# Minibinder substitutions against a Phycisphaerae nucleotidyltransferase

The target is a nucleotidyltransferase from Phycisphaerae, possibly one domain of it.

Target sequence: MVKQELTTRLRTAIEHSPYRPSIKSVAVFGSHLHGTAGPDSDIDVLIDFTPEATIGLLEFIEIQEQLTAALGRKVDLLTPQSLSKYFRNQVLHEAQPVYEA

Starting minibinder: DEEDEEIEELSKSIREEIKKINRFFFENFIGYDDDEKPDDNFEKMAAIITLSDLKKRAKRMADFRKNAKKFSKKEKQKLLKELEDLLKKLLSVQ

The two are predicted to dock like this:
């Protein structure tokens, strides 16, 4: 599973984000899920927003940059709707929850 | 003066395109999960623009929103055209 320090940093960053009220859940997937990622690997983060959220493209990018700064590693932020249909079910099944509203 | 008015109309037009693109992205890729949306929207978009390229364009839009004055008239004209073309491509996915 994902390393504890990574999940703690992610959770803390989200809890302090001005966008926290719009965020329903956050999870990690990809190579960091299995603990095989190198120290320079991008971190794949899955985010889901509340029904009340008004997060557009610019706000989405701002969140990605905030998480990148907090982790000191490039974060690749995705939503379930932005996942390729060929991977979506696998990613949703395997992703490790980090934050739940 | 007439050039100042033209520059302001350019800035207004750019802001309107940014709103349209921002809303489109929210409705199709960010907003609450809608089981009725076709699964192939992602694949159709990927044939037209990568998510990485879309994110790069978003940074230019954010820069304009923060400080439109840093953009020359020529840069505004170019940005407006780029945003109009982007929105047209995004709408063609539907």

Every structure and every effect on binding below is a structure prediction model's reasonable guess; none was measured.

## A62V

In the starting design, the first parent, A62 sits on the binder's helix 3 and only grazes target L58. Should A62V be avoided?

No, it is predicted to boost binding, and V62 is carried forward. V62 now rests against target L58, I61 and E62, and nearby R65 gains a salt bridge with target E62. The likely reason is size: valine offers more nonpolar surface than alanine.

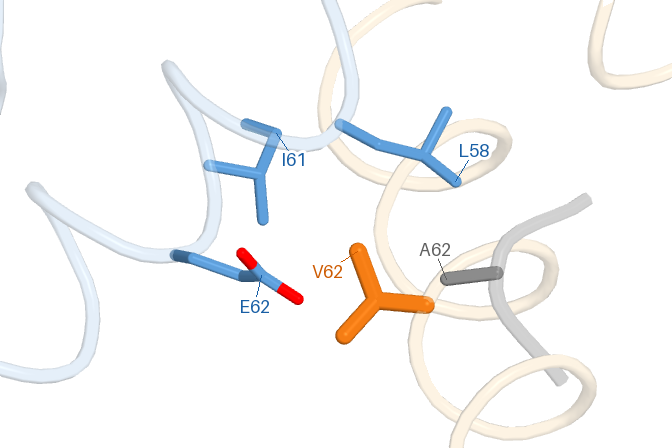
Close-up of A62V, with the old side chain gray, the new one orange, and target residues L58, I61 and E62 blue. Here and below, any dashes link polar atoms that lie close in one sampled model; the description keeps to bonds found in a majority of the models.

## F26H + F42W + A58G

On helix 1, F26 packs against target A53, T54 and I55. On helix 2, F42 meets target S82, L83 and S84. On helix 3, A58 touches target L57 and I61. How would you characterise the impact of F26H + F42W + A58G on the bound state?

The bound state is predicted to be stabilised, and all three substitutions join the parent. H26 keeps T54 and I55 and hydrogen-bonds to the backbone of target A53. W42 covers target Q81 and S82, while G58 makes only slight contact with L57 and I61. Histidine's polarity may help, but the three changes arrive together, so none can claim the credit.

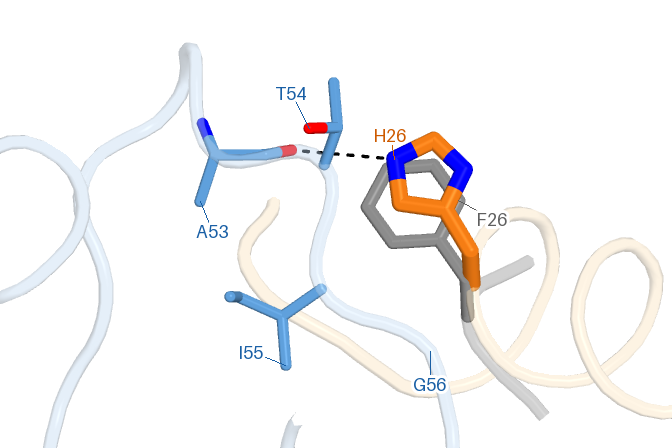
Close-up of F26H beside target residues A53, T54, I55 and G56.

## F25M

F25, on helix 1, packs against target G56 and L57. Can you please tell me, is the F25M variant better, worse, or the same as the parent for binding the target?

Better, by prediction, so M25 is kept. Yet M25 touches only target L57, and H26 loses its hydrogen bond to A53. Binder I30 does gain packing against target F60. These contacts don't clearly explain the gain; methionine's slimmer side chain may simply fit more easily than a ring.

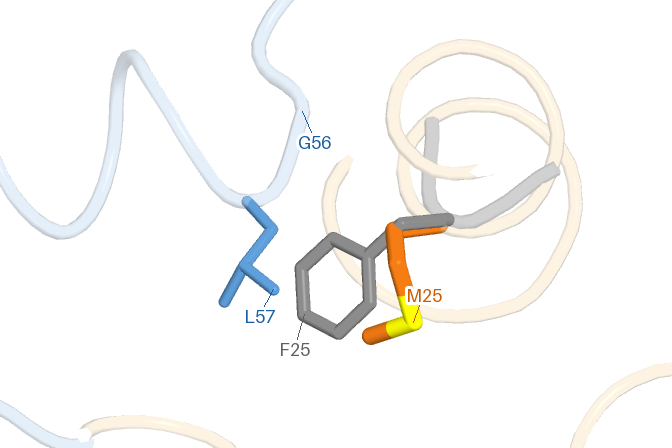
Close-up of F25M beside target residues G56 and L57.

## N22L

N22, on helix 1, packs against target G56 and L58. Its side chain also hydrogen-bonds to the backbone of target L57 and L58, and to target E59. Should N22L be avoided?

Yes, predicted binding drops sharply, and the parent keeps N22. The model can't settle on a reliable bound arrangement, so there are no new contacts to read. A likely reason is polarity: leucine's side chain cannot form hydrogen bonds, so all of those made by N22 are forfeited.

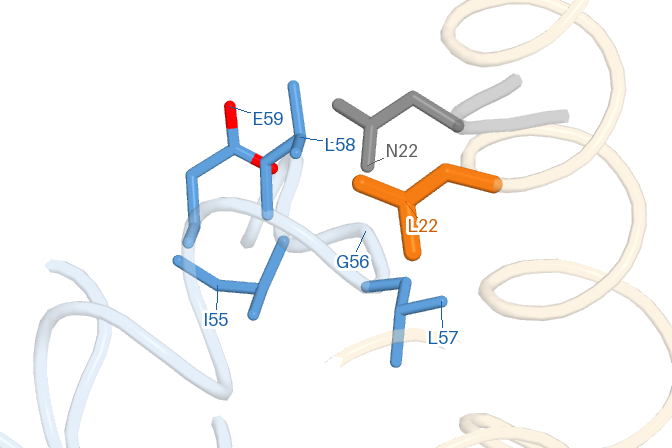
Close-up of N22L, laid onto the earlier design's pose, beside target residues I55, G56, L57, L58 and E59.

## D34Q + K55Q + K59W

D34, in a loop, has no steady target contact. On helix 3, K55 packs against target I61 and Q64, hydrogen-bonds to Q64 and to the backbone of L77, and forms a salt bridge with D76. K59, on the same helix, packs against target E65 and pairs with its charge. How would you characterise the impact of D34Q + K55Q + K59W on the bound state?

The bound state is predicted to be strongly destabilised, and the parent stands. Q55 retains only the hydrogen bond to Q64; W59 packs against I61 and E65; Q34 still finds no steady partner. Two lysines' positive charges vanish beside acidic target residues, a plausible cause, though the variant cannot say which substitution does the harm.

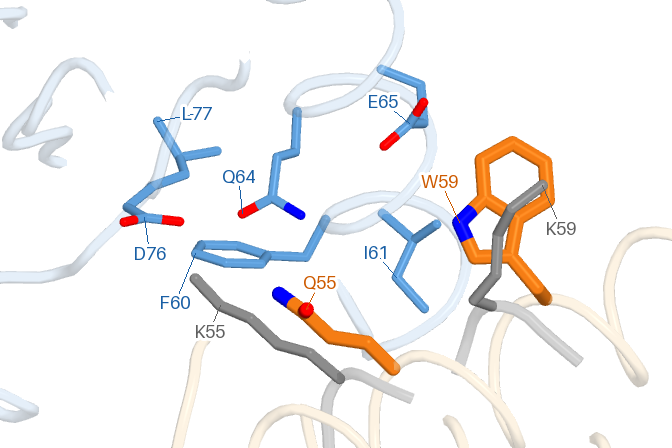
Close-up of K55Q and K59W beside target residues F60, I61, Q64, E65, D76 and L77.

## I30V + D34P + V62I

I30, on helix 1, packs against target F49, I55, G56 and F60. D34 has no steady target contact, and V62, on helix 3, packs against target L58, I61 and E62. Can you please tell me, is the I30V + D34P + V62I variant better, worse, or the same as the parent for binding the target?

Much worse, by prediction, and none of the three is kept. The binder shifts on the target, leaving V30, P34 and I62 all without steady contacts. Valine is smaller than isoleucine and may fill the I30 site less well, but the shift can't be pinned on one substitution.

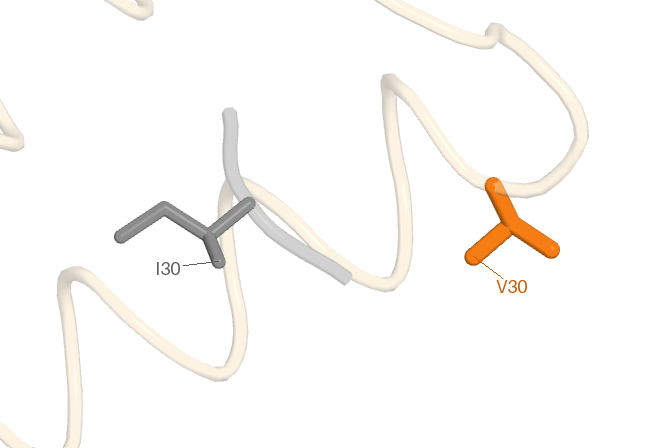
Close-up of I30V, with the old binder laid onto the new pose; no target residue is close enough to be drawn.

## W42L

W42, on helix 2, packs against target Q81 and S82. Should W42L be avoided?

Yes, predicted binding falls steeply, so W42 stays in the parent. L42 has no steady target contact. On helix 3, M61 loses target L57 and K66 loses its salt bridge with E65, although R65 gains one with E59. Leucine is smaller and lacks an aromatic ring, which probably leaves this site poorly covered.

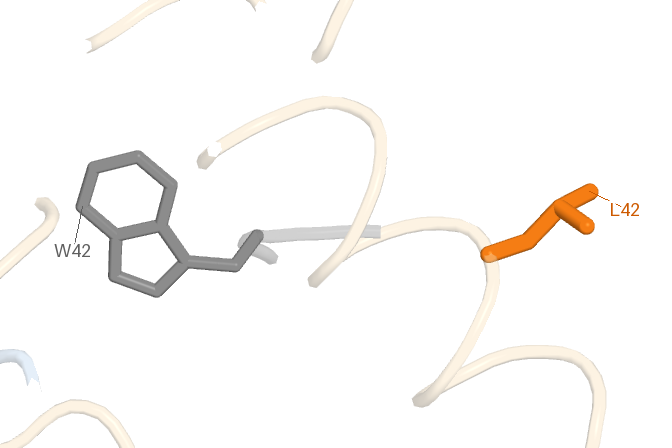
Close-up of W42L, with the old binder laid onto the new pose; no target residue is close enough to be drawn.

## H26E + K55R + R65K

H26, on helix 1, packs against target T54 and I55. K55 holds target I61, Q64, D76 and L77 as before. R65, also on helix 3, packs against target L58 and forms a salt bridge with E62. How would you characterise the impact of H26E + K55R + R65K on the bound state?

The bound state is predicted to be severely destabilised, and the parent is unchanged. No trustworthy placement emerges, so the new contacts are unknown. Two of the substitutions preserve positive charge while H26E introduces a negative one, but the trio doesn't reveal which matters.

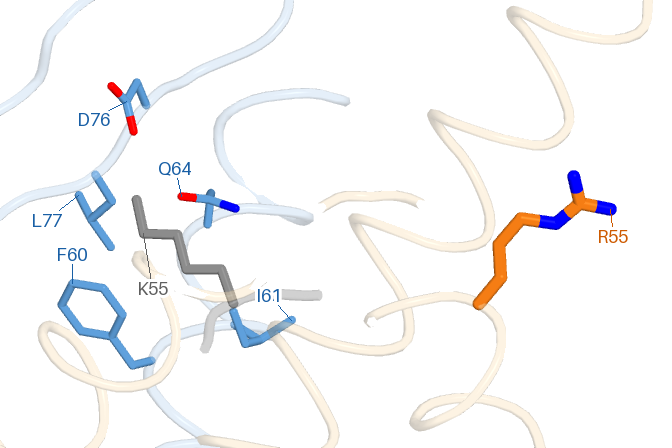
Close-up of K55R, laid onto the earlier design's pose, beside target residues F60, I61, Q64, D76 and L77.

## S13K + I14V + H26N

S13 and I14, on helix 1, have no steady target contact; H26, further along, packs against target T54 and I55. Can you please tell me, is the S13K + I14V + H26N variant better, worse, or the same as the parent for binding the target?

Far worse, by prediction, and the parent keeps all three original residues. Again the model gives no dependable bound pose. Asparagine is smaller than histidine and lacks its aromatic ring, which may weaken that site, but the blame cannot be divided among the three.

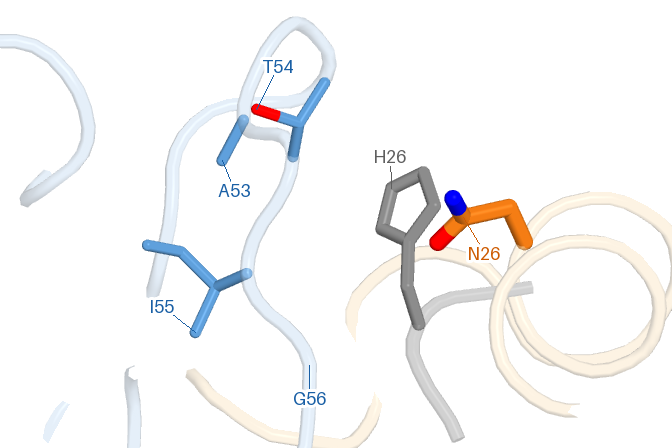
Close-up of H26N, laid onto the earlier design's pose, beside target residues A53, T54, I55 and G56.

## K55R

Here K55, with its packing against target I61 and Q64, its hydrogen bonds to Q64 and the L77 backbone, and its salt bridge with D76, is replaced alone. Should K55R be avoided?

Yes, binding is predicted to drop severely, and K55 remains. R55 keeps both hydrogen bonds and packs against I61 and D76, but the salt bridge with D76 is gone. Positive charge alone is evidently not enough in the model; arginine's larger head group may suit this site less well.

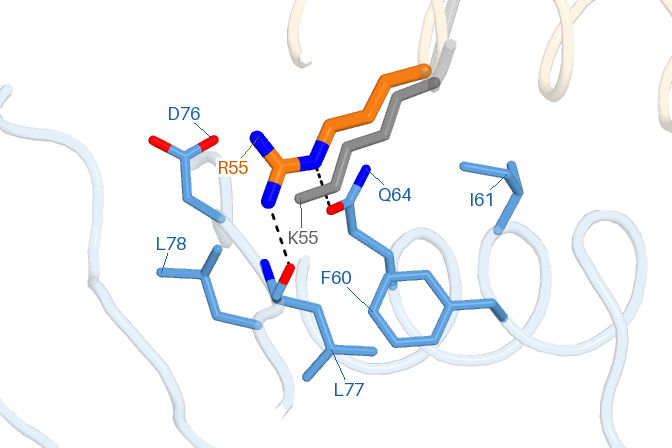
Close-up of K55R beside target residues F60, I61, Q64, D76, L77 and L78.

## N22P + K55A + R65S

N22 bonds to target L57, L58 and E59; K55 to Q64, D76 and L77; R65 to E62. All three also pack against the target. How would you characterise the impact of N22P + K55A + R65S on the bound state?

The bound state is predicted to be greatly destabilised, and the parent holds. The model finds no convincing pose. The new side chains cannot form the old salt bridges, and proline is also a poor fit within a helix. Any of the three could contribute.

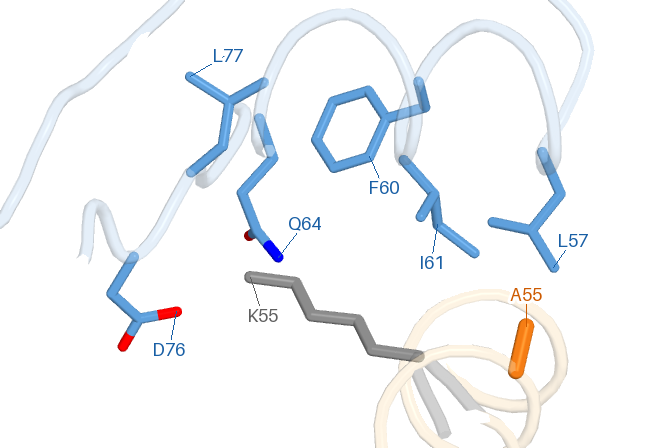
Close-up of K55A beside target residues L57, F60, I61, Q64, D76 and L77.

## D34I

D34, in the loop after helix 1, has no steady target contact. Can you please tell me, is the D34I variant better, worse, or the same as the parent for binding the target?

About the same, by prediction, so D34 stays. I34 does pack against target P80, Q81 and R88, and the backbone of Y32 gains a hydrogen bond to Q81. Why these additions bring no benefit isn't clear from the contacts.

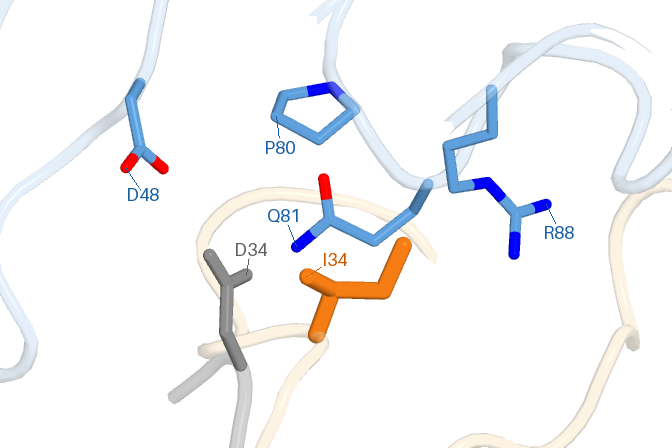
Close-up of D34I beside target residues D48, P80, Q81 and R88.

## W42F

W42, on helix 2, again starts from its packing against target Q81 and S82. Should W42F be avoided?

Not necessarily; it's predicted to be roughly neutral, and the parent retains W42. F42 packs against target S82, L83 and S84, while the backbone of G31 gains a hydrogen bond to Q81. Phenylalanine keeps an aromatic ring, which probably explains why it is tolerated where leucine is not.

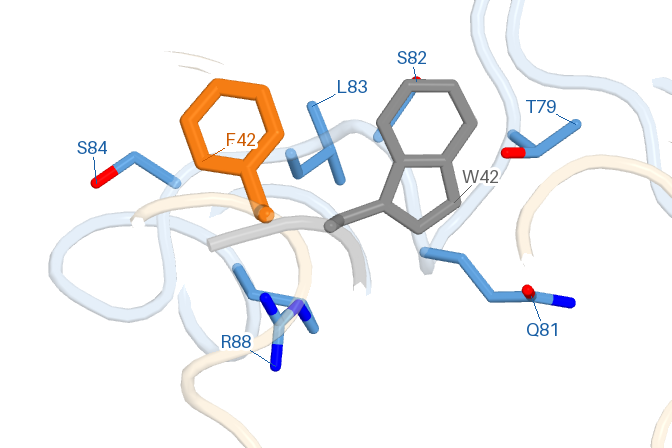
Close-up of W42F beside target residues T79, Q81, S82, L83, S84 and R88.

## K55N

K55 still has its full set of contacts with target I61, Q64, D76 and L77. How would you characterise the impact of K55N on the bound state?

The bound state is predicted to be destabilised, and K55 is kept. N55 packs only against I61. Asparagine is shorter and uncharged, so it cannot replace the salt bridge with D76. Elsewhere, R65 gains a salt bridge with E59, but K66 loses its own with E65.

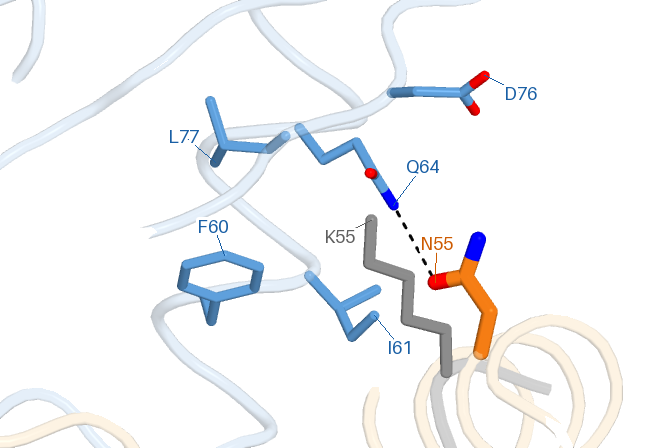
Close-up of K55N beside target residues F60, I61, Q64, D76 and L77.

## G31V + V62L + K66R

G31, in the loop after helix 1, only skims target I55. On helix 3, V62 packs against target L58, I61 and E62, and K66 forms a salt bridge with E65. Can you please tell me, is the G31V + V62L + K66R variant better, worse, or the same as the parent for binding the target?

Better, by prediction, and all three are carried forward. V31 packs against target P51 and A53, L62 keeps V62's three partners, and R66 forms salt bridges with both E62 and E65. H26 regains its hydrogen bond to the A53 backbone. Added nonpolar surface and charge pairing may both help, but their shares are unknown.

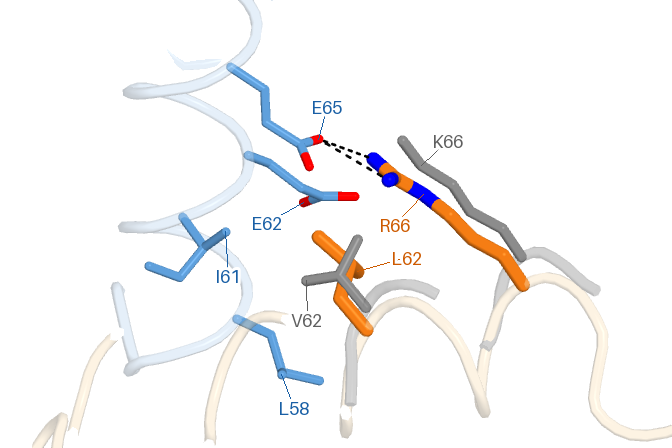
Close-up of V62L and K66R beside target residues L58, I61, E62 and E65.

## M25F

M25, on helix 1, packs against target L57. Should M25F be avoided?

Yes, binding is predicted to weaken, and M25 stays. F25 actually touches more of the target: G56, L57 and F60. However, V31 loses P51 and A53, and I30 loses G56. The bulkier ring may disturb its neighbours, which would also fit the earlier gain from F25M.

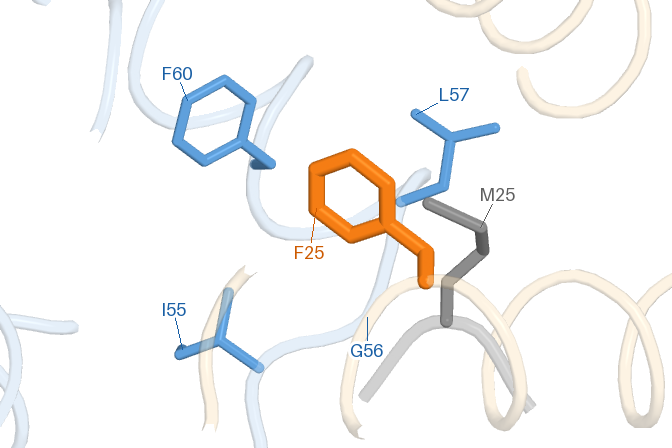
Close-up of M25F beside target residues I55, G56, L57 and F60.

## The final design

The best design is the G31V + V62L + K66R variant, which also carries F25M, F26H, F42W and A58G. It is predicted to bind far better than the starting design.

Final sequence: DEEDEEIEELSKSIREEIKKINRFMHENFIVYDDDEKPDDNWEKMAAIITLSDLKKRGKRMLDFRRNAKKFSKKEKQKLLKELEDLLKKLLSVQ

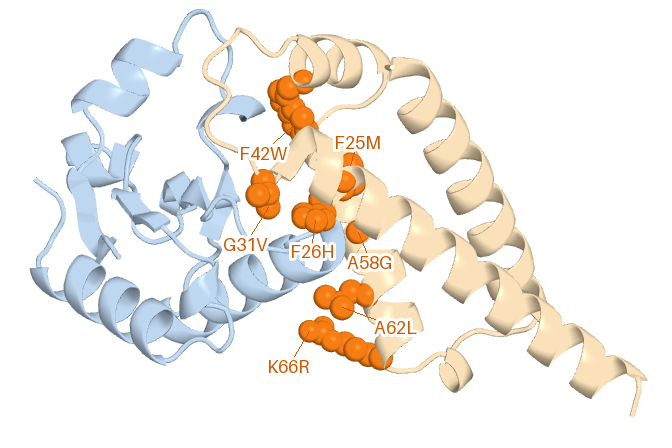
The whole final complex, with the target pale blue, the binder pale orange, and side chains that differ from the start shown as orange spheres.

## What this target wants from a binder

The predictions favor a binder that pairs nonpolar packing with well-placed polar and charged groups. K55 is the clearest anchor: arginine and asparagine each fail there alone, so both lysine's charge and its shape seem to matter beside target D76. N22 should stay polar, since leucine alone is predicted to be very damaging.

Position 42 calls for an aromatic side chain: tryptophan and phenylalanine score alike, while leucine fails. At position 25, methionine is favored over phenylalanine in both directions of exchange, a warning that more contacts need not mean better binding.

Position 62 favors a nonpolar side chain larger than alanine. Valine helps alone and leucine works in a successful combination; isoleucine appears only in a failed one, so its own effect is unknown. Histidine at 26, valine at 31 and arginine at 66 also come from successful combinations, so they are reasonable choices rather than proven causes. I30 packs widely and is best left alone, though valine there was never tested by itself.

Near target E59, E62 and E65, positive side chains such as R65 and R66 make chemical sense, and removing them is a risk. Loop position 34 looks less demanding: isoleucine adds contacts there without a predicted gain.